Target: GyrI-like domain-containing protein, from the Terrabacteria group, possibly one domain of the full protein: MEFGEANVEVKSIPEMYVAYLRHIGPYAGDTALFARLFGQLFSWAGPRGLLGPDTKVVSIYQDDPGITDEERLRVDAAITVPVGTPAEGEIGTRTVPAGTYAVGHFEILPHQYSEIWQTMMGQWLPESGYQCSDGPCLEVYLNKAGDDPESTHIVELCIPVKPL
Binder: the starting nanobody, and the first parent, with residues numbered sequentially along the chain: DVQLVESGGGVVQPGGSLRLSCVASGYLYWAWIIGWYRQAPGKEREKVAHITLFLDITYADSAKGRFTISRDESKNTVYLQMNSLRPEDTAAYYCRAIIFIDREDYWGQGTLVTVSS

This is the structural model for those sequences.
């Protein structure tokens, strides 16, 4: 398979309360960065009983890399947590508001993340009848046990949208 | 220092049982996936079982019905209970932690399992 094919649906996503770690600066292709951020987040959340079957694991992209200088780009590594979970040290908490998103479901090889974002933004969106709205993009990780490092990753890409 | 330390290997007769333990440094215990792999002499390393932080579990076909993976938070330990052992289960067994789904993995040094009469 040369490329993943998106199954894209426009839908409302309910608000989420998240615990997160923010990185400011370049992140593209820096897989060690994401592992460190999520590893720190999981090692904080686990002993506190905050990880469960309903926990969502999400990267939140705050800025458009086509507009914002690379050194000012913000990405949050995040997990959903119960409302009222306190912030602690570098780990912040906040509400991600409900919104309308184009949600693309992809099953990809580990090196194809850039490709699926290009598919959503460069191929699907221009033909969709929608435009980007304000708000961050989301990358939701849906992998289940049994995924080998060389096997497929199951992800949803979420772009906030409004009608043209 | 972060590390994975396996134990519980040994020599056992066909049909016997062993329980392997993988003690993970605190950071590694909370990896996205912890799993067991094995490598028989002259063969490639192969997956045996995975368990996620969210308790989703997968087994290789060769392990289904005979092996059980589990986690014990109080001991930062992941276990592989191996029952109905066969000579073809003879291998070095390795614990692996995958910190995040597509990045950073750590391997233990391995523990030897020999199934022979």
């Amino acid at each position: 398979m040369e490329f993943g094919e998106a199954n894209v649906e426009v839908k409302s996503i309910p608000e989420m309360y998240v615990a997160y770690l923010r990185h400011i600066g370049p992140y593209a292709g820096d897989t060690a960065l994401f592992a460190r951020l999520f590893g720190q987040l999981f090692s904080w959340a686990g002993p506190r009983g905050l990880l469960g079957p309903d926990t969502k694991v999400v990267s939140i992209y705050q800025d458009d890399p086509g507009i914002t200088d690379e050194e000012r780009l913000r990405v949050d590594a995040a997990i959903t947590v119960p409302v009222g979970t306190p912030a602690e040290g570098e780990i912040g908490t906040r509400t991600v508001p409900a919104g309308t998103y184009a949600v693309g479901h992809f099953e990809i090889l580990p090196h194809q993340y850039s490709e699926i974002w290009q598919t959503m933004m460069g191929q699907w969106l221009p033909e969709s009848g929608y435009q980007c709205s304000d708000g961050p993009c989301l990358e939701v990780y849906l992998n289940k046990a049994g995924d080998d490092p060389e096997s497929t990753h199951i992800v949803e890409l979420c772009i906030p949208v409004k009608p043209l | 220092d972060v590390q994975l330390v396996e134990s519980g290997g040994g020599v056992v007769q066909p049909g016997g049982s062993l329980r392997l333990s993988c003690v993970a440094s605190g950071y590694l215990y909370w990896a996205w996936i912890i799993g067991w792999y094995r490598q028989a002499p002259g063969k490639e390393r192969e997956k045996v079982a995975h368990i996620t932080l969210f308790l989703d579990i997968t087994y290789a076909d060769s392990a289904k019905g005979r092996f059980t993976i589990s986690r014990d938070e109080s001991k930062n330990t992941v276990y592989l209970q191996m029952n109905s052992l066969r000579p073809e289960d003879t291998a070095a067994y390795y614990c692996r932690a995958i910190i995040f789904i597509d990045r950073e993995d750590y391997w233990g040094q391995g523990t030897l399992v020999t199934v022979s009469s």

Every structure and binding outcome here is a computed estimate, not a measurement, and would need experiments to confirm it.

Phe100 sits in CDR3 of the binder. What happens to predicted binding in the mutant Phe100Tyr, which keeps the aromatic ring but adds a hydroxyl?

Prediction: Phe100Tyr brings a large predicted loss, so the parent stays as it is. In the parent, Phe100 lies against the target's Phe34, Ala35, Phe38, Phe42 and Tyr141, a largely nonpolar and aromatic patch. With Tyr100 the model no longer settles on a trustworthy placement of the binder, so no new contacts can be read. A likely reason is that the added polar group is poorly suited to such greasy surroundings.

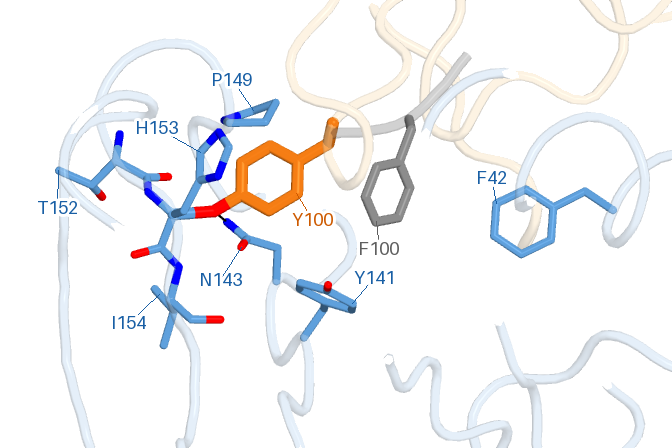
Close-up of Phe100Tyr, with the old side chain in gray, the new one in orange and target residues, including Phe42, Tyr141 and His153, in blue. Here and below, any dashes link polar atoms that lie close in one sampled model; the text counts only contacts that most of the models share.

Tyr27 is in CDR1. The mutation Tyr27Phe removes only the hydroxyl and leaves the ring. How does the mutant compare with the parent?

Prediction: Predicted binding is greatly reduced by Tyr27Phe, and the parent is kept. Tyr27 touches just one target residue, Gly39, and the mutant gives no dependable pose in which to look for a replacement contact. That single contact does not explain so large an effect. The hydroxyl may matter in some way the contacts do not show.

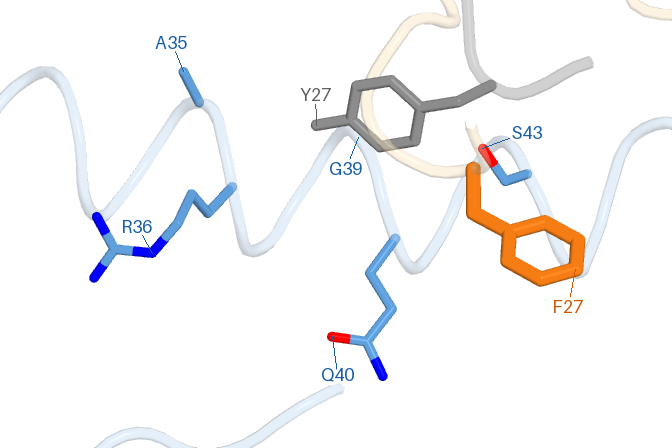
Close-up of Tyr27Phe, with target residues Ala35, Arg36, Gly39, Gln40 and Ser43 drawn.

Also in CDR1, Trp30 is a large aromatic residue. Trp30Thr puts a small, partly polar side chain there. What is the effect?

Prediction: Trp30Thr gives a predicted loss, and the parent remains unchanged. Trp30 covers the target's Phe42, Ser43, Gly46 and Pro47, whereas Thr30 reaches only Ser43. The whole pose shifts too: the binder's Tyr27 leaves Gly39, and its Trp32 leaves Phe42 and Val57. Phe54, Phe100 and Arg103 each pick up a contact, on Phe42, Val57 and His153 respectively, but these do not make up the difference. Threonine is probably too small to cover this surface.

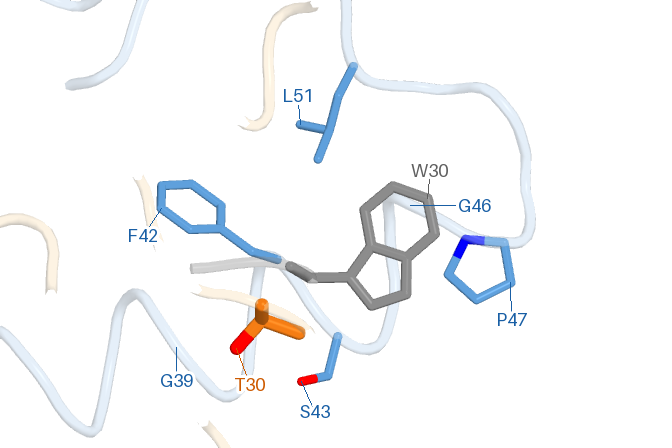
Close-up of Trp30Thr, with target residues Gly39, Phe42, Ser43, Gly46, Pro47 and Leu51 drawn.

Ile98 is a medium-sized nonpolar residue in CDR3. What does the much bulkier, aromatic side chain of Ile98Trp do?

Prediction: A large predicted loss follows from Ile98Trp, and the parent is retained. Ile98 rests against one target residue, Pro149. Tryptophan is nonpolar enough to suit a proline, yet the model finds no reliable way to dock this mutant. Size is the plausible problem: the space near Pro149 may not admit so large a side chain.

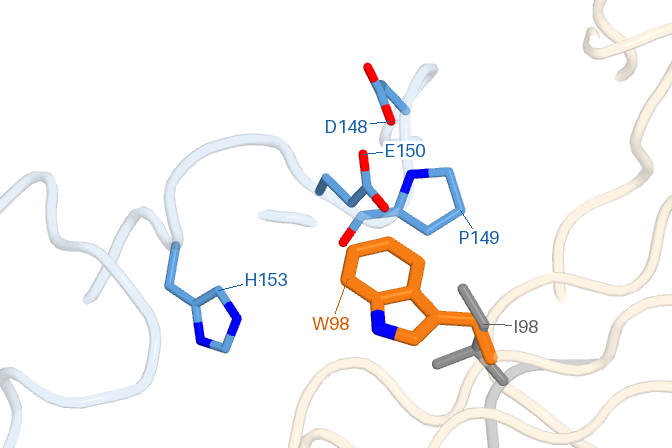
Close-up of Ile98Trp, with target residues Asp148, Pro149, Glu150 and His153 drawn.

Returning to Tyr27 in CDR1, consider Tyr27Asn. This mutation keeps a polar group but gives up the aromatic ring. Does the mutant hold up?

Prediction: With Tyr27Asn, predicted binding is again reduced by a wide margin, and the parent does not change. The parent's contact with the target's Gly39 cannot be traced in the mutant, because its predicted placement is not reliable. Phenylalanine has the ring without the hydroxyl, and asparagine has polarity without the ring. Since neither is tolerated, tyrosine's combination of the two may be what counts, though the lone Gly39 contact does not show why.

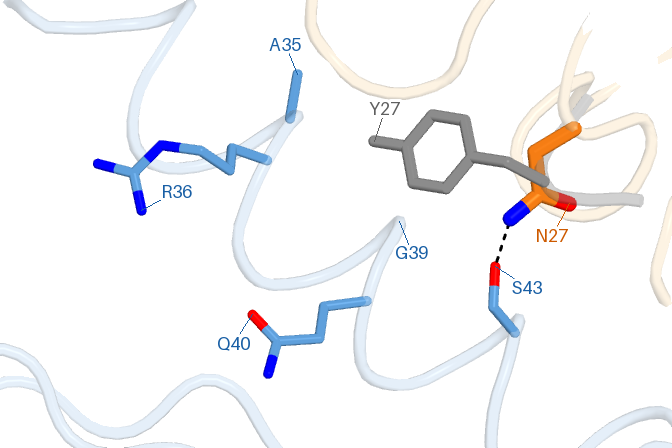
Close-up of Tyr27Asn, with target residues Ala35, Arg36, Gly39, Gln40 and Ser43 drawn.

Ile101 lies in CDR3. Ile101Phe exchanges a branched aliphatic side chain for a flat aromatic one. Which way does the prediction move?

Prediction: Ile101Phe yields a predicted gain, and this mutant becomes the parent. Ile101 touches the target's Tyr141, Asn143 and His153. Phe101 keeps Tyr141, adds Thr31, Phe34 and Tyr113, and makes a hydrogen bond to His153 through its own backbone. Nearby, Phe54 gains Phe42, Phe100 gains Val57 and Asp102 gains Ala35, while Tyr27 loses Gly39 and both Trp30 and Trp32 lose Phe42. The likely benefit is an aromatic ring placed among the target's own aromatic residues.

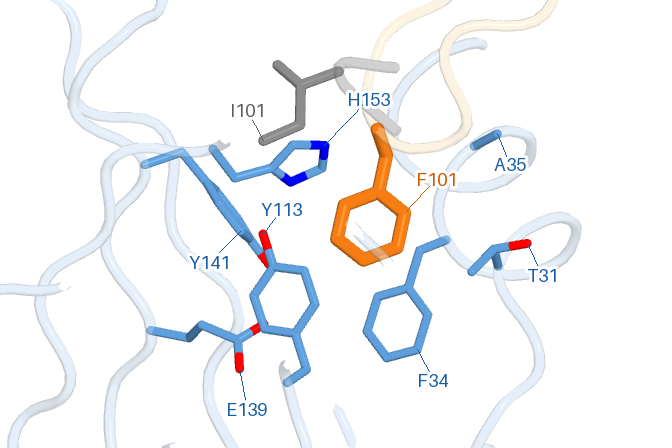
Close-up of Ile101Phe, with target residues Thr31, Phe34, Ala35, Tyr113, Glu139, Tyr141 and His153 drawn.

In the new parent, which carries Phe101, what does the CDR1 mutation Trp32Tyr do, trading a large aromatic residue for a smaller one with a hydroxyl?

Prediction: Trp32Tyr causes a large predicted loss, so the Phe101 parent stands. In this parent, the Trp32 side chain hydrogen-bonds to the backbone of the target's Lys144 and lies against Lys144 and Gly146. The mutant has no pose firm enough to show what Tyr32 would do instead. Tyrosine is also aromatic and able to hydrogen-bond, so the smaller ring system may simply fill the site less well.

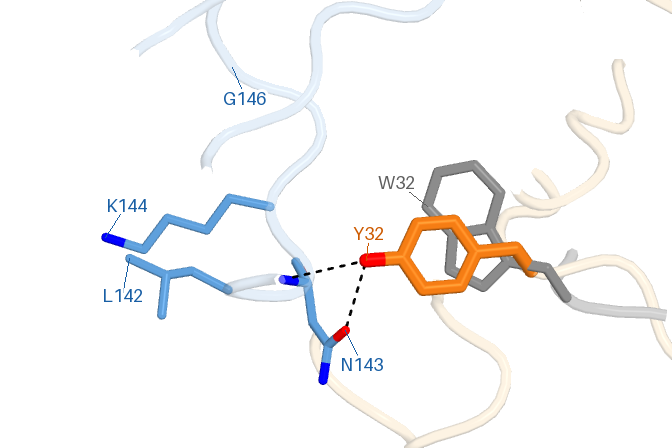
Close-up of Trp32Tyr, with target residues Leu142, Asn143, Lys144 and Gly146 drawn.

Phe100 in CDR3 comes up again, this time as Phe100Gly, which removes the side chain altogether. What is the result?

Prediction: Predicted binding falls sharply with Phe100Gly, and the parent is unchanged. Phe100 now sits against the target's Phe38, Phe42, Val57 and Tyr141. Glycine has no side chain to offer them, and the model cannot place the mutant with any certainty. Together with Phe100Tyr, this suggests that the site needs a ring and that the ring should be nonpolar.

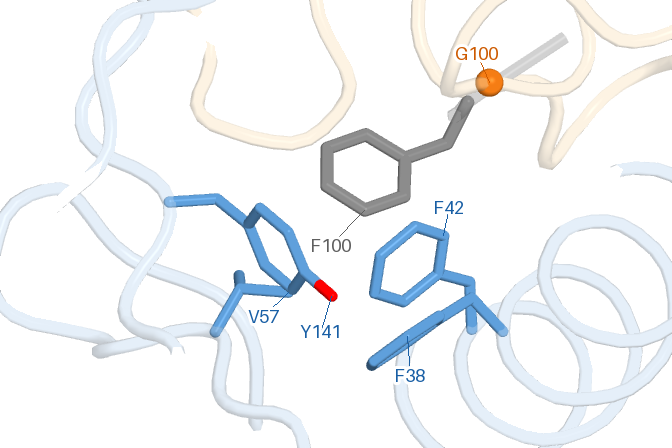
Close-up of Phe100Gly, with target residues Phe38, Phe42, Val57 and Tyr141 drawn.

If phenylalanine sits at position 101, what about something larger? Phe101Trp enlarges the aromatic side chain and adds a polar ring nitrogen.

Prediction: Phe101Trp produces a predicted loss, and Phe101 is kept. Locally the mutant looks richer: Trp101 holds all of Phe101's contacts, adds the target's Ala35 and Phe38, touches His153 and hydrogen-bonds to Tyr141. Elsewhere, though, His50 loses its hydrogen bond to the backbone of Gly146, and Arg103 loses those to Ser151 and to the backbone of Asp148. The larger side chain may be accommodated at the expense of these polar contacts.

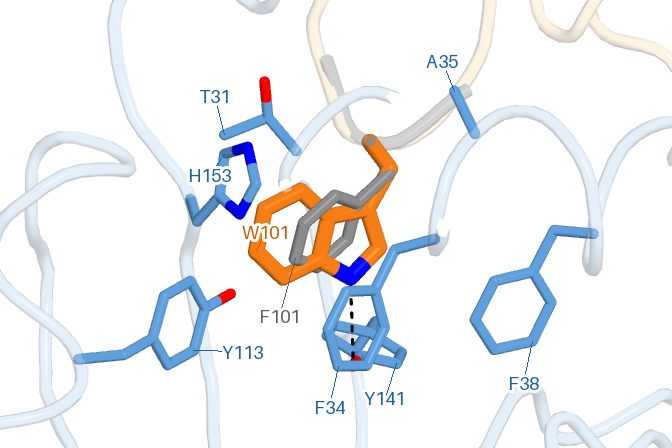
Close-up of Phe101Trp, with target residues Thr31, Phe34, Ala35, Phe38, Tyr113, Tyr141 and His153 drawn.

Next to it in CDR3 is Asp102. Asp102Ser removes a negative charge and leaves a small polar side chain. Does that matter?

Prediction: Predicted binding is essentially unchanged by Asp102Ser, and the parent carries on with Asp102. The aspartate lies against the target's Thr31 and Ala35, and Ser102 keeps only a light touch on both. Arg103 also loses its hydrogen bond to the backbone of Asp148. Neither neighbor of residue 102 is charged, which may be why its own charge seems dispensable.

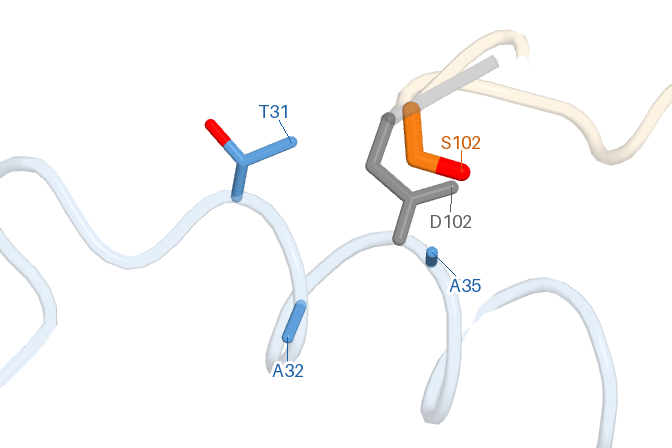
Close-up of Asp102Ser, with target residues Thr31, Ala32 and Ala35 drawn.

Arg103, also in CDR3, has a long, positively charged side chain. How does the mutant fare when Arg103Gly takes it away?

Prediction: Arg103Gly leads to a predicted loss, leaving the parent in place. Arg103 hydrogen-bonds to the target's Ser151 and to the backbone of Asp148, and rests against Pro149. Gly103 has no lasting contact with the target. His50, Phe54 and Asp56 each lose a contact as well, while Trp32 gains one with Phe42. The simplest reading is that glycine cannot replace the arginine's reach or its hydrogen bonds.

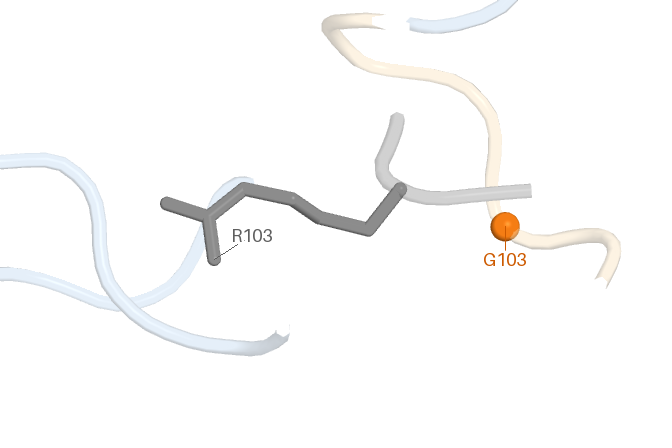
Close-up of Arg103Gly, with the old binder laid onto the new pose and no target residue close enough to be drawn.

Thr52 is in CDR2. Thr52Asn substitutes a slightly larger, more polar side chain. What changes?

Prediction: Thr52Asn leaves predicted binding about level, and the parent keeps Thr52. Both residues lie against the target's Ala145. Around them, Thr58 gains a contact with Gly146, while His50 loses its hydrogen bond to that residue's backbone. The unaltered contact with Ala145 fits the flat result.

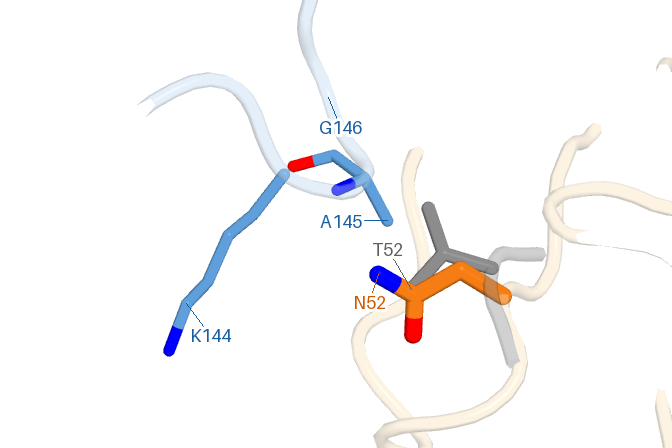
Close-up of Thr52Asn in the Phe101 parent, with target residues Lys144, Ala145 and Gly146 drawn.

Trp30 in CDR1 is mutated once more, now as Trp30Tyr, which stays aromatic but is smaller and carries a hydroxyl. What does the model say?

Prediction: Trp30Tyr gives a predicted gain, and the parent now carries both Phe101 and Tyr30. Trp30 had been touching the target's Ser43, Gly46 and Pro47; Tyr30 keeps all three and adds Phe42. Farther away, Arg96 trades Pro149 for a salt bridge with Glu150, and Trp32 gains Pro149. Against that, His50 and Arg103 each lose a hydrogen bond to the target's backbone. A smaller aromatic ring with some polarity seems to suit this mixed surface, although the distant changes may contribute too.

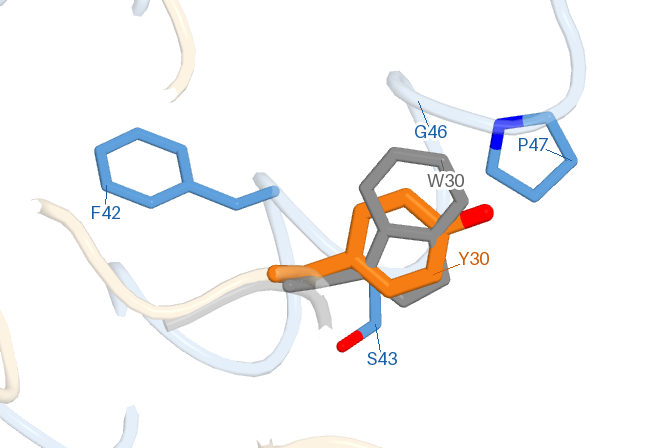
Close-up of Trp30Tyr, with target residues Phe42, Ser43, Gly46 and Pro47 drawn.

Leu53 is in CDR2. Leu53Ile only moves the branch point of a nonpolar side chain. Is the difference felt?

Prediction: No real change is predicted for Leu53Ile, and Leu53 stays in the parent. Either residue touches the target's Phe42 and Leu51. Some contacts of His50, Arg96 and Arg103 rearrange, with gains and losses on both sides. The two side chains are alike in size and polarity, which probably explains the tie.

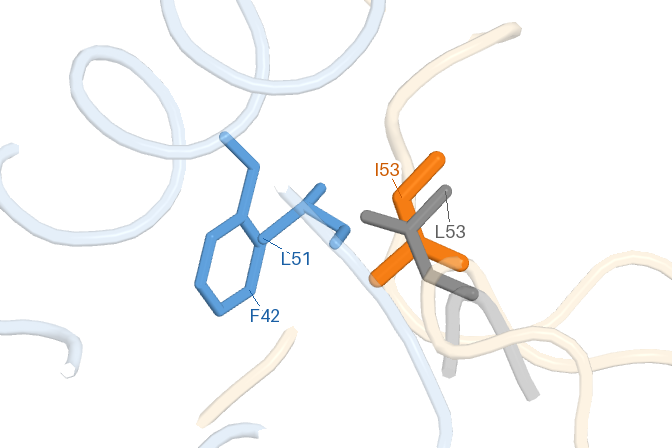
Close-up of Leu53Ile, with target residues Phe42 and Leu51 drawn.

Thr52Asn can also be tried in the current parent, with Tyr30 and Phe101 present. Does the mutation behave as it did before?

Prediction: Here Thr52Asn results in a predicted loss, and the parent is left as it stands. Thr52 rests against the target's Ala145; Asn52 gives that up for a side-chain hydrogen bond to the backbone of Lys144. Meanwhile Trp32 and Arg103 lose contact with Pro149, and Arg96 no longer lies against Glu150, though Arg103 gains a hydrogen bond to the backbone of Ser151. One new hydrogen bond apparently does not repay the contacts lost around it.

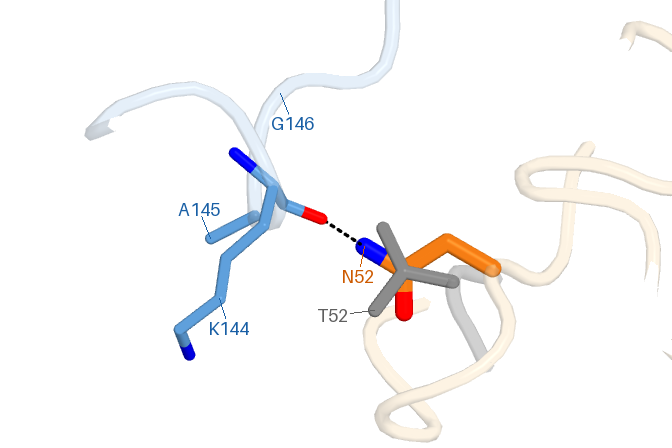
Close-up of Thr52Asn in the parent with Tyr30 and Phe101, with target residues Lys144, Ala145 and Gly146 drawn.

The best design overall is therefore the starting nanobody with Trp30Tyr/Ile101Phe, a large predicted gain over the start and a confidently modelled interface: DVQLVESGGGVVQPGGSLRLSCVASGYLYYAWIIGWYRQAPGKEREKVAHITLFLDITYADSAKGRFTISRDESKNTVYLQMNSLRPEDTAAYYCRAIIFFDREDYWGQGTLVTVSS

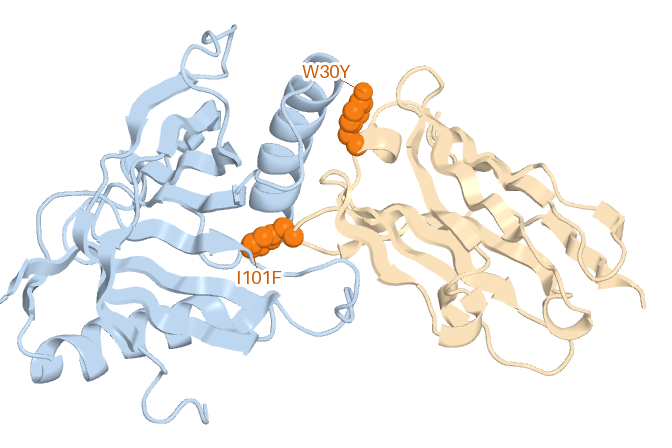
The whole final complex, with the target in pale blue, the binder in pale orange and the side chains that differ from the start as orange spheres.

What does this target want from a binder? The predictions favor a nonpolar aromatic core in CDR3. Position 100 calls for phenylalanine, since both tyrosine and glycine fail there. Position 101 also favors phenylalanine, over the smaller isoleucine and the larger tryptophan. These two residues meet the target's Thr31, Phe34, Ala35, Phe38, Phe42, Tyr113 and Tyr141.

In CDR1, position 30 wants an aromatic side chain, with tyrosine ahead of tryptophan and threonine too small. Position 32 favors tryptophan over tyrosine. Tyrosine is preferred at 27, but the contacts leave the reason open.

Around the target's loop from Asn143 to His153, reach and polarity help. Arginine at 103 is favored over glycine for its hydrogen bonds. Arginine at 96 forms a salt bridge with Glu150 in the final model, though no mutation tests it. Isoleucine at 98 suits Pro149, where tryptophan appears too bulky.

Other positions are more forgiving. Leucine or isoleucine serves at 53, and serine does about as well as aspartate at 102. Threonine is the safer choice at 52, because asparagine is neutral in one parent and unfavorable in another.

The predictions advise against placing a hydroxyl on the ring at 100, stripping away side chains that reach the target, or enlarging a residue merely to collect local contacts, as Trp101 shows.